# Fitting a nanobody to the helices of GrpE

An arginine stands at one edge of this binding site, offering both a positive charge to pair with and a long side chain to lean against. It belongs to the bacterial nucleotide exchange factor GrpE, and beside it lies a helical surface of leucines and alanines bordered by charged and polar residues.

The GrpE sequence is: MGDSGEGLIDADSRIQERMEELERERKKRHGKTVRDPEKVRAYESLKLARKELEAQLAATTNDRRRTQLNQAIAEVDKRIAEASAALDS

The starting nanobody is: EVQLVESGGGLVQPGRSLTLSCAASGFTIDDYRMGWYRQAPGKQRELVAAIIINIASYADSVKGRFTISRDNAKNSIYLQMNSLRPEDTALYYCAREDYRGPGYYADYWGQGTQVTVSS

Co-folded model of the target and the binder:
Amino acid sequence: MGDSGEGLIDADSRIQERMEELERERKKRHGKTVRDPEKVRAYESLKLARKELEAQLAATTNDRRRTQLNQAIAEVDKRIAEASAALDS
Amino acid sequence: EVQLVESGGGLVQPGRSLTLSCAASGFTIDDYRMGWYRQAPGKQRELVAAIIINIASYADSVKGRFTISRDNAKNSIYLQMNSLRPEDTALYYCAREDYRGPGYYADYWGQGTQVTVSS
């Protein structure tokens, strides 16, 4: 067990870059429109929630719990899409 | 504005049950990790239970006795507390958690609701 955290920092960096890209794309579409900080915070919170749920899914072999986690991840993905669209409006 | 309002506390005998409620306004609870914390006199505030969507986690001291849940229509979370013990006596807080830096921290708290478990 030598290398811990392999890939985790890179995944966080990619998420940060993705959020900055989405913000730039929104500005291009709307010109001077400024993103609502509370909507950005909700979007960021959902992305972190997804990471946490994925970690729990990877840690369990219980079929019922895996089903619940997959359903929760799907719900989080739906909310991420909604939050992203709200940032573009 | 973000507000969290707890209710449902009271004085109960050991072994009994109590349900706490937390009504949220100014944000959608499903977008955040929500938590119940408690603080007994002279002790540090400690996490009791947290929920993301419908996935719950619990402190070891309450596993099997407490259940956190949410109701999207009321934008509320609940804490069902069964088999209460005197050591569960504390001021219970609802909290919204937010990402800043290396993990979650609570950025909004309610006023708290007192639970007293006494013979």

Numbering is sequential along each chain, with no antibody scheme, which makes that arginine Arg79. Each round makes one or more replacements in the incumbent, the best design so far. All structures and outcomes here are computed predictions, with no experiment behind them.

## Arg33Tyr/Tyr99Asp

What happens when Arg33Tyr/Tyr99Asp alters CDR1 and CDR3 together? The pair is predicted to weaken binding sharply. In the starting nanobody, Arg33 only grazes GrpE's Ser45 and Glu52, while Tyr99 rests against target Leu48. The variant cannot be placed reliably on GrpE. A negative charge beside a leucine is a plausible cost, but neither replacement can be blamed alone.

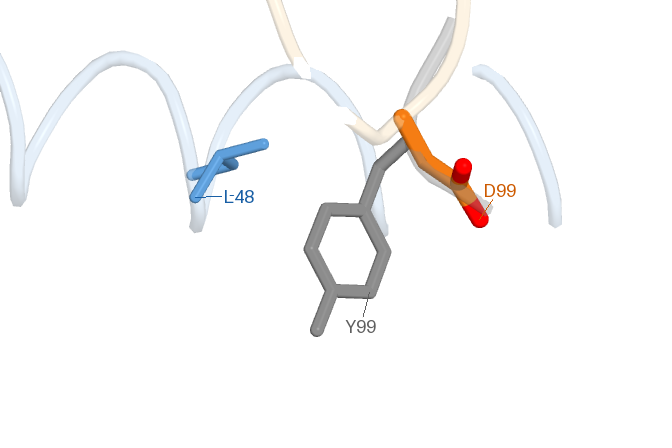
Tyr99Asp is overlaid on the earlier pose near GrpE's Leu48, with the old side chain gray, the new one orange and the target blue. Here and below, any dashes link polar atoms that lie close in one sampled model; the text goes by what most predictions agree on, which may be fewer bonds.

## Ile52Tyr

How does the aromatic replacement Ile52Tyr fare in CDR2? It is predicted to weaken binding greatly. The isoleucine sits against GrpE's Glu52 and Leu53, and with tyrosine no dependable complex emerges. The long, polar-tipped ring may simply not fit there.

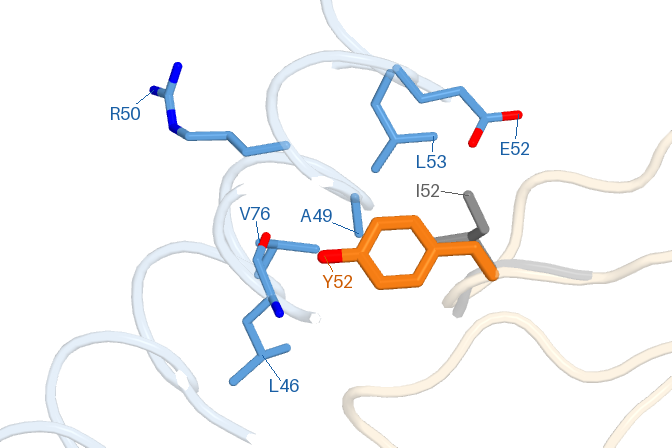
Ile52Tyr is superimposed on the earlier pose, with target residues including Ala49, Glu52 and Leu53.

## Tyr32Ser

What does removing a CDR1 ring through Tyr32Ser do? Predicted binding becomes far weaker. The tyrosine lies across target Arg41, Ala42 and Ser45, whereas the serine variant has no trustworthy placement. Serine keeps a hydroxyl but probably covers too little of this helix.

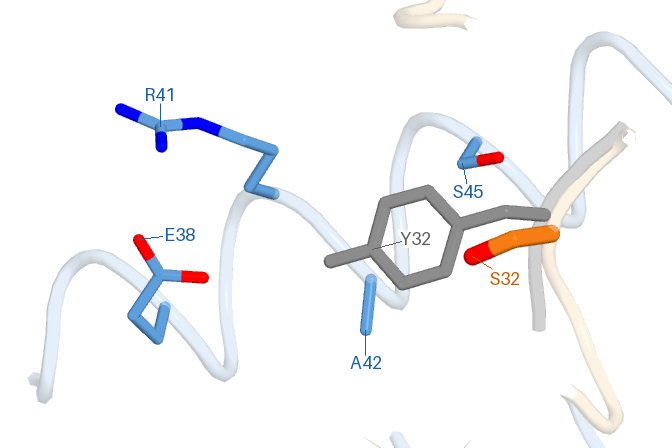
Tyr32Ser is laid onto the earlier pose beside GrpE's Glu38, Arg41, Ala42 and Ser45.

## Ile55Leu

Does swapping isomers in CDR2 with Ile55Leu matter? Yes, it is predicted to weaken binding severely. The isoleucine nestles among GrpE's Leu53, Gln68, Leu69 and Ala72, and the variant's pose is uncertain. Both side chains are hydrophobic and equal in size, which suggests that the position of the branch matters.

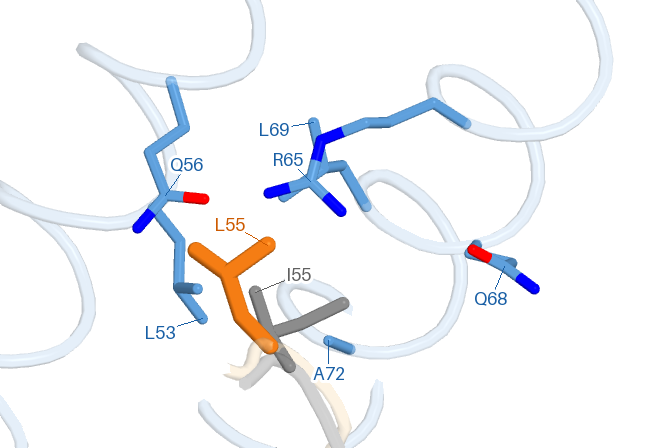
Ile55Leu appears on the earlier pose, among target residues including Leu53, Gln68, Leu69 and Ala72.

## Ser57Asn

What comes of adding an amide to CDR2 with Ser57Asn? This replacement is predicted to strengthen binding, and the variant becomes the incumbent. Serine has no lasting contact with GrpE, but asparagine hydrogen-bonds to target Gln56, probably thanks to its longer reach. The backbone of the nanobody's neighboring Ala56 also gains a hydrogen bond to target Arg65.

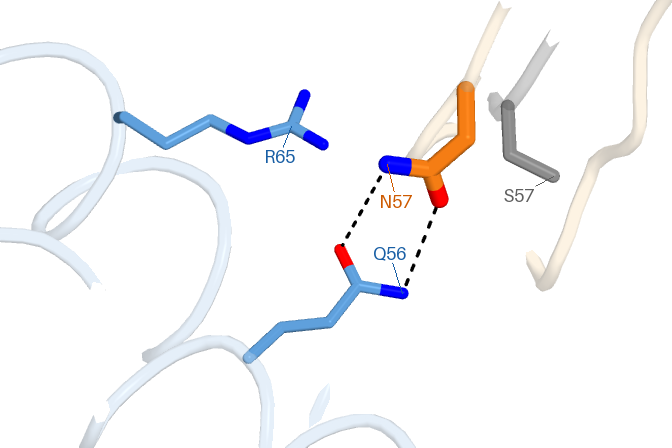
Ser57Asn is shown with GrpE's Gln56 and Arg65.

## Tyr32Phe/Ala56Gly

How does trimming CDR1 and CDR2 with Tyr32Phe/Ala56Gly turn out? The combination is predicted to strengthen binding, so both replacements join Asn57 in the incumbent. Phenylalanine keeps the tyrosine's contacts with target Ala42 and Ser45 and recovers the packing on Arg41 seen in the starting complex. Glycine only brushes target Arg65, where alanine has a backbone hydrogen bond. The gain could reflect a better-seated ring or a more pliable loop, and this round cannot separate the two.

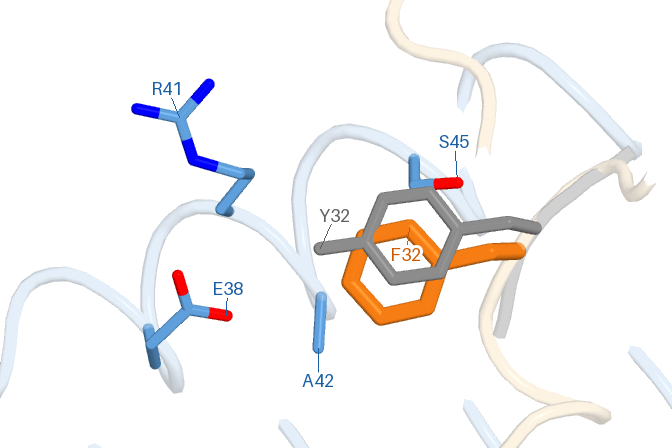
Tyr32Phe is shown beside target Glu38, Arg41, Ala42 and Ser45.

## Asp31Phe

What if Asp31Phe trades a CDR1 charge for a ring? The trade is predicted to weaken binding. Phenylalanine retains the packing on GrpE's Ala42 and Leu46 and the backbone hydrogen bond to Ser45, but merely leans on Arg79, where aspartate forms a salt bridge.

Elsewhere, nanobody Asp30 gains a backbone hydrogen bond to that arginine, and nanobody Tyr104 leaves target Glu52 to touch Leu48 and hydrogen-bond to the Ala49 backbone. The lost charge pair apparently outweighs these additions.

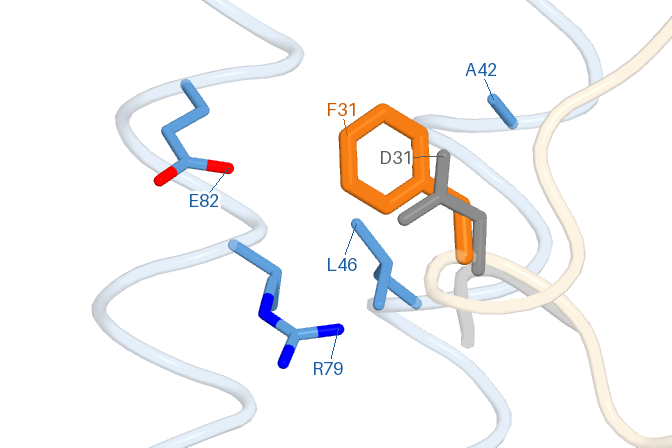
Asp31Phe is drawn with GrpE's Ala42, Leu46, Arg79 and Glu82.

## Asp30Gly

And what if Asp30Gly removes the acid next door? Predicted binding stays about the same, and the incumbent remains. The aspartate packs and forms a salt bridge with target Arg79, while glycine scarcely reaches Arg79 or Leu46. However, the aspartate also lies near GrpE's negative Glu75, so the loss of attraction may be offset by relief from repulsion.

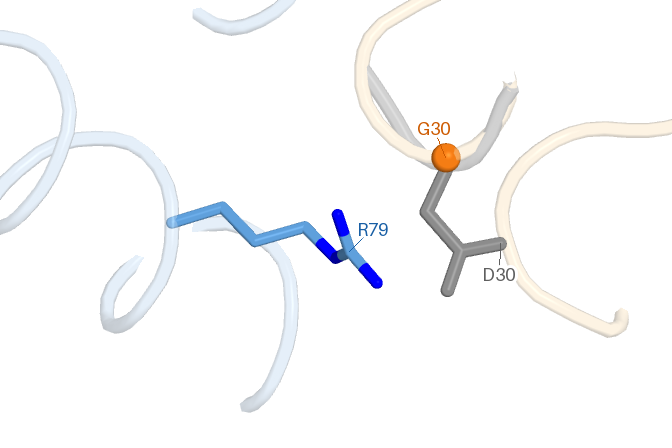
Asp30Gly is shown next to target Arg79.

## Gly56Glu

How does CDR2 respond to the new charge of Gly56Glu? The replacement is predicted to weaken binding sharply. Glycine's faint contact with target Arg65 becomes a backbone hydrogen bond, so the contacts do not explain the loss. Perhaps a loop that accepts alanine or glycine is strained by a larger, charged residue.

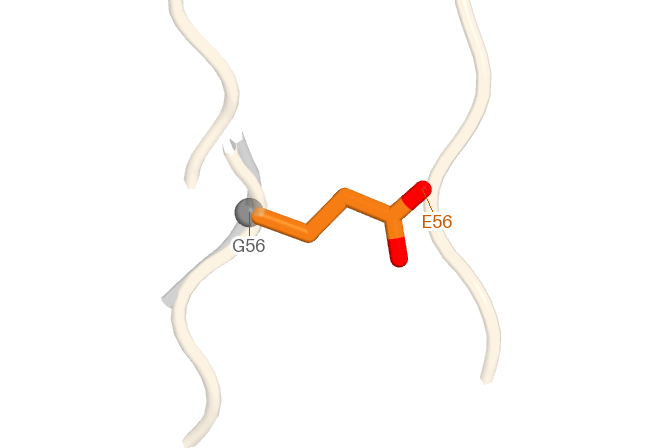
Gly56Glu is shown with no target residue close enough to draw.

## Ile52Tyr/Asn57Tyr

What do paired CDR2 tyrosines, Ile52Tyr/Asn57Tyr, bring? Modelled binding is much weaker. The incumbent's Ile52 contacts target Ala49, Glu52 and Leu53, and its Asn57 bonds to target Gln56, but the variant finds no reliable pose. Tyrosine at 52 is already damaging alone, so this says little about tyrosine at 57.

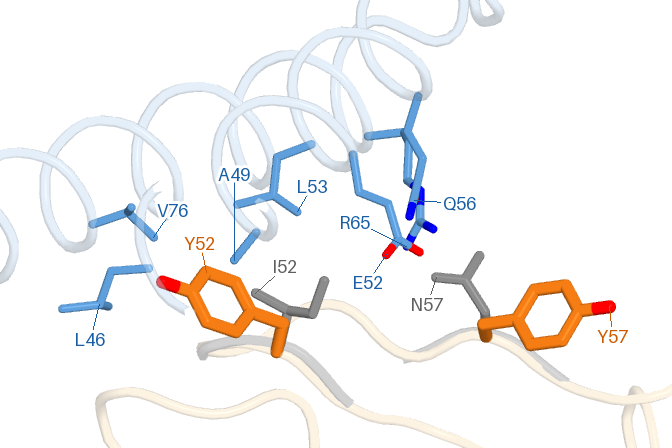
Ile52Tyr/Asn57Tyr is overlaid on the earlier pose, with target residues including Ala49, Glu52, Leu53 and Gln56.

## Asp30Tyr

Does adding bulk to CDR1 through Asp30Tyr make a difference? It is predicted to leave binding essentially unchanged, and it is not kept. Tyrosine gives up the salt bridge to target Arg79 but still packs there, and it meets target Glu75 with packing and a hydrogen bond instead of a like charge. The pose shifts, and nanobody Asp31 loses contact with target Ala42. Gains and losses seem to cancel.

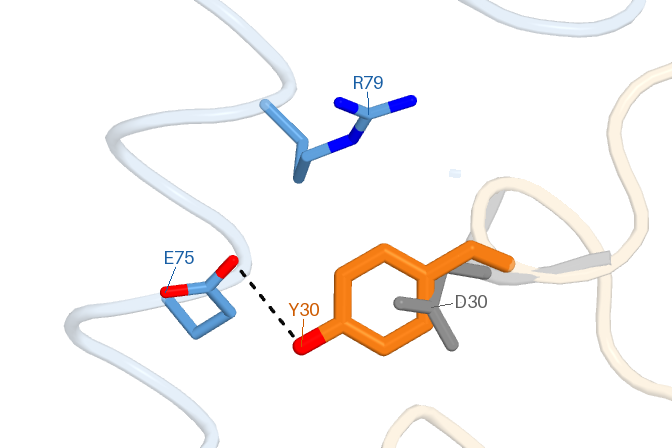
Asp30Tyr is drawn with GrpE's Glu75 and Arg79.

## Ile55Phe

How does a larger hydrophobe, Ile55Phe, do in CDR2? It is predicted to weaken binding. The ring keeps GrpE's Leu53 and Leu69 as neighbors but exchanges Gln68 and Ala72 for Gln56 and Arg65. Nanobody Asn57 also loses its hydrogen bond to target Gln56. Together with the leucine result, this suggests a spot that selects for shape.

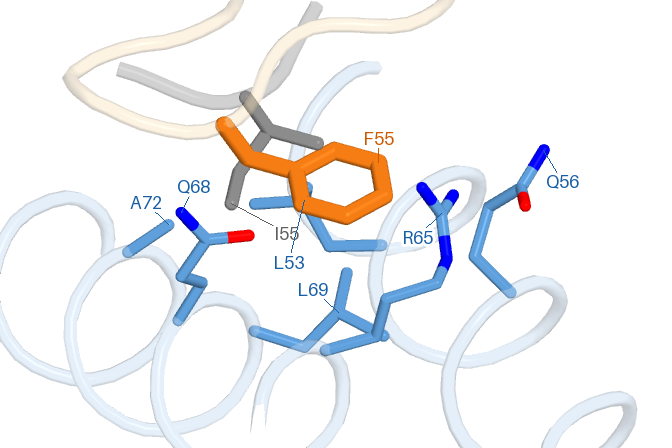
Ile55Phe appears among target Leu53, Gln56, Arg65, Gln68, Leu69 and Ala72.

## Ile52Leu

What about moving a branch in CDR2 with Ile52Leu? This is predicted to weaken binding greatly. Leucine still touches target Ala49 and Leu53 but no longer Glu52. The pose shifts, and the bond between nanobody Asn57 and target Gln56 disappears. Isoleucine, branched close to the backbone, may help seat the whole loop.

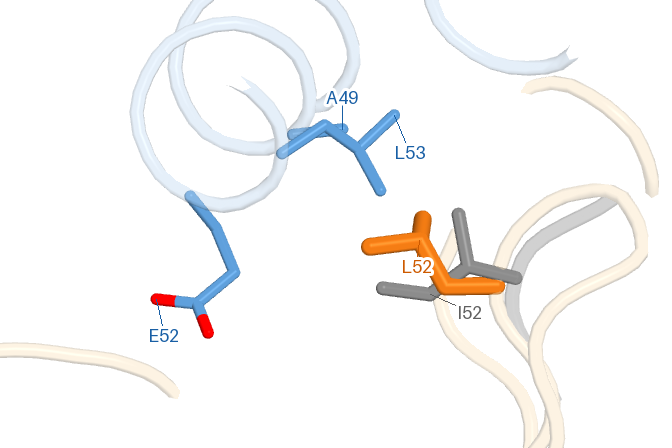
Ile52Leu is shown with GrpE's Ala49, Glu52 and Leu53, with the old nanobody laid onto the new pose.

## Tyr99Pro

What follows when Tyr99Pro puts a proline into CDR3? The replacement is predicted to strengthen binding and enters the incumbent. Whereas tyrosine rests on target Leu48, proline sits against Glu44 and Ser45. Nanobody Tyr104 leaves target Glu52, takes over Leu48 and hydrogen-bonds to the Ala49 backbone. Proline restricts backbone motion, so it may steady a loop shape that suits this helix.

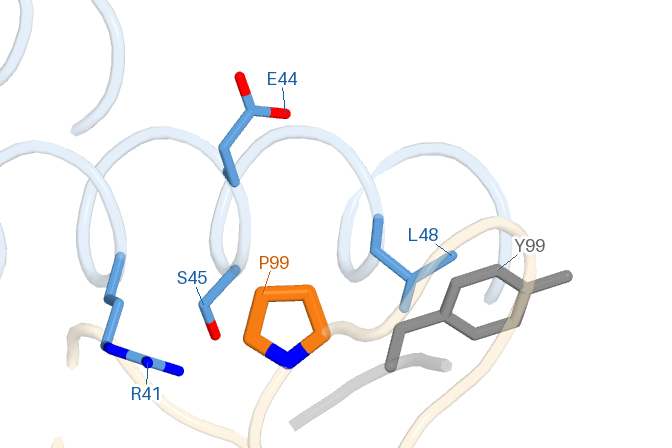
Tyr99Pro is shown with target Arg41, Glu44, Ser45 and Leu48.

## Tyr104Phe

What is the effect of dropping a CDR3 hydroxyl with Tyr104Phe? Predicted binding holds roughly level, and the incumbent keeps its tyrosine. Phenylalanine cannot hydrogen-bond to the backbone of GrpE's Ala49, but it packs against that residue and still touches Leu48. The hydroxyl therefore looks dispensable.

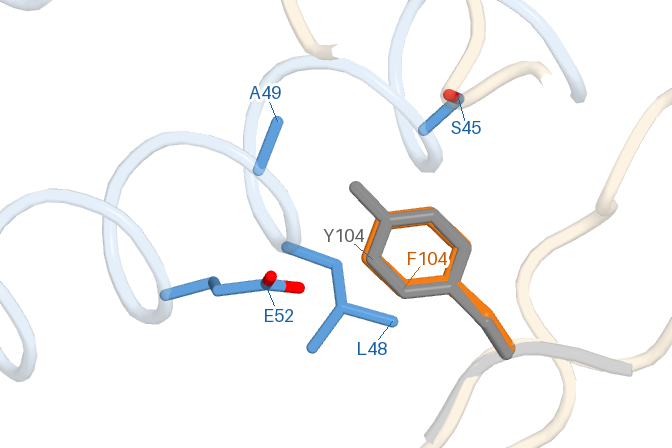
Tyr104Phe is drawn beside GrpE's Ser45, Leu48, Ala49 and Glu52.

## Asp98Trp/Pro102Trp

How do the large CDR3 rings of Asp98Trp/Pro102Trp perform? Together they are predicted to weaken binding. Position 98 exchanges a salt bridge with target Arg41 for packing on Met19, Arg41, Glu44 and Ser45. Position 102 goes from skimming target Leu48 to a backbone-to-backbone hydrogen bond with target Ile9.

The pose shifts, and nanobody Pro99 loses target Glu44 and Ser45, while nanobody Tyr104 leaves target Leu48 and hydrogen-bonds to Glu52. The new contacts may displace more useful ones, though neither tryptophan can be singled out.

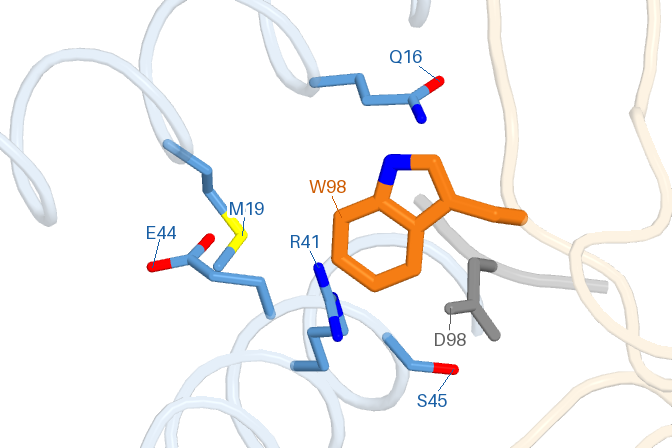
Asp98Trp is shown near target Gln16, Met19, Arg41, Glu44 and Ser45, with the old nanobody overlaid on the new pose.

## The resulting nanobody

The best design carries Tyr32Phe/Ala56Gly/Ser57Asn/Tyr99Pro. It is predicted to bind far more strongly than the starting nanobody, and its interface is modelled with confidence.

Its sequence is: EVQLVESGGGLVQPGRSLTLSCAASGFTIDDFRMGWYRQAPGKQRELVAAIIINIGNYADSVKGRFTISRDNAKNSIYLQMNSLRPEDTALYYCAREDPRGPGYYADYWGQGTQVTVSS

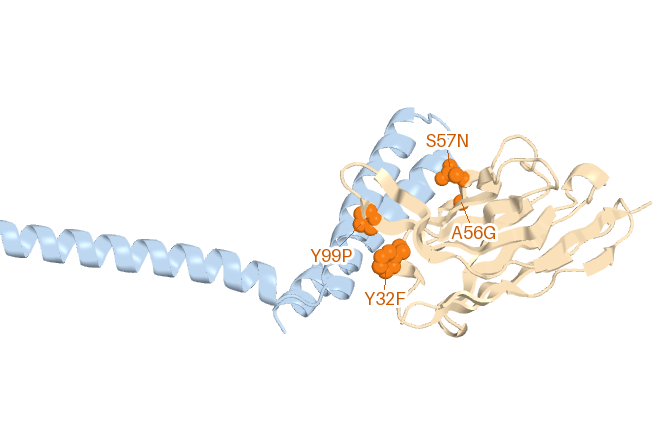
The whole final complex shows GrpE in pale blue and the nanobody in pale orange, with side chains that differ from the start as orange spheres.

## What GrpE wants from a binder

The predictions favor a closely fitted hydrophobic core in CDR2. Nanobody Ile52 covers target Ala49, Glu52 and Leu53, and Ile55 sits among target Leu53, Gln68, Leu69 and Ala72. The nanobody's Ile53, never varied, extends this patch to target Ala72, Glu75 and Val76. Alongside, the models favor asparagine at 57 to reach target Gln56, and a small residue at 56, whose backbone bonds to target Arg65 in the final complex.

In CDR1, they favor a ring at 32 over target Arg41, Ala42 and Ser45, and aspartate at 31 to pair with target Arg79. Position 30 is more forgiving. In CDR3, proline suits 99, and either tyrosine or phenylalanine at 104 covers target Leu48. Nanobody Arg96 and Asp98 form salt bridges with target Glu38 and Arg41 respectively, although neither is tested alone.

The predictions argue against leucine or aromatic rings at 52 and 55, serine at 32, phenylalanine at 31, glutamate at 56, and the pairs Arg33Tyr/Tyr99Asp and Asp98Trp/Pro102Trp. On these helices, they favor matched shape and well-placed polar partners over added bulk.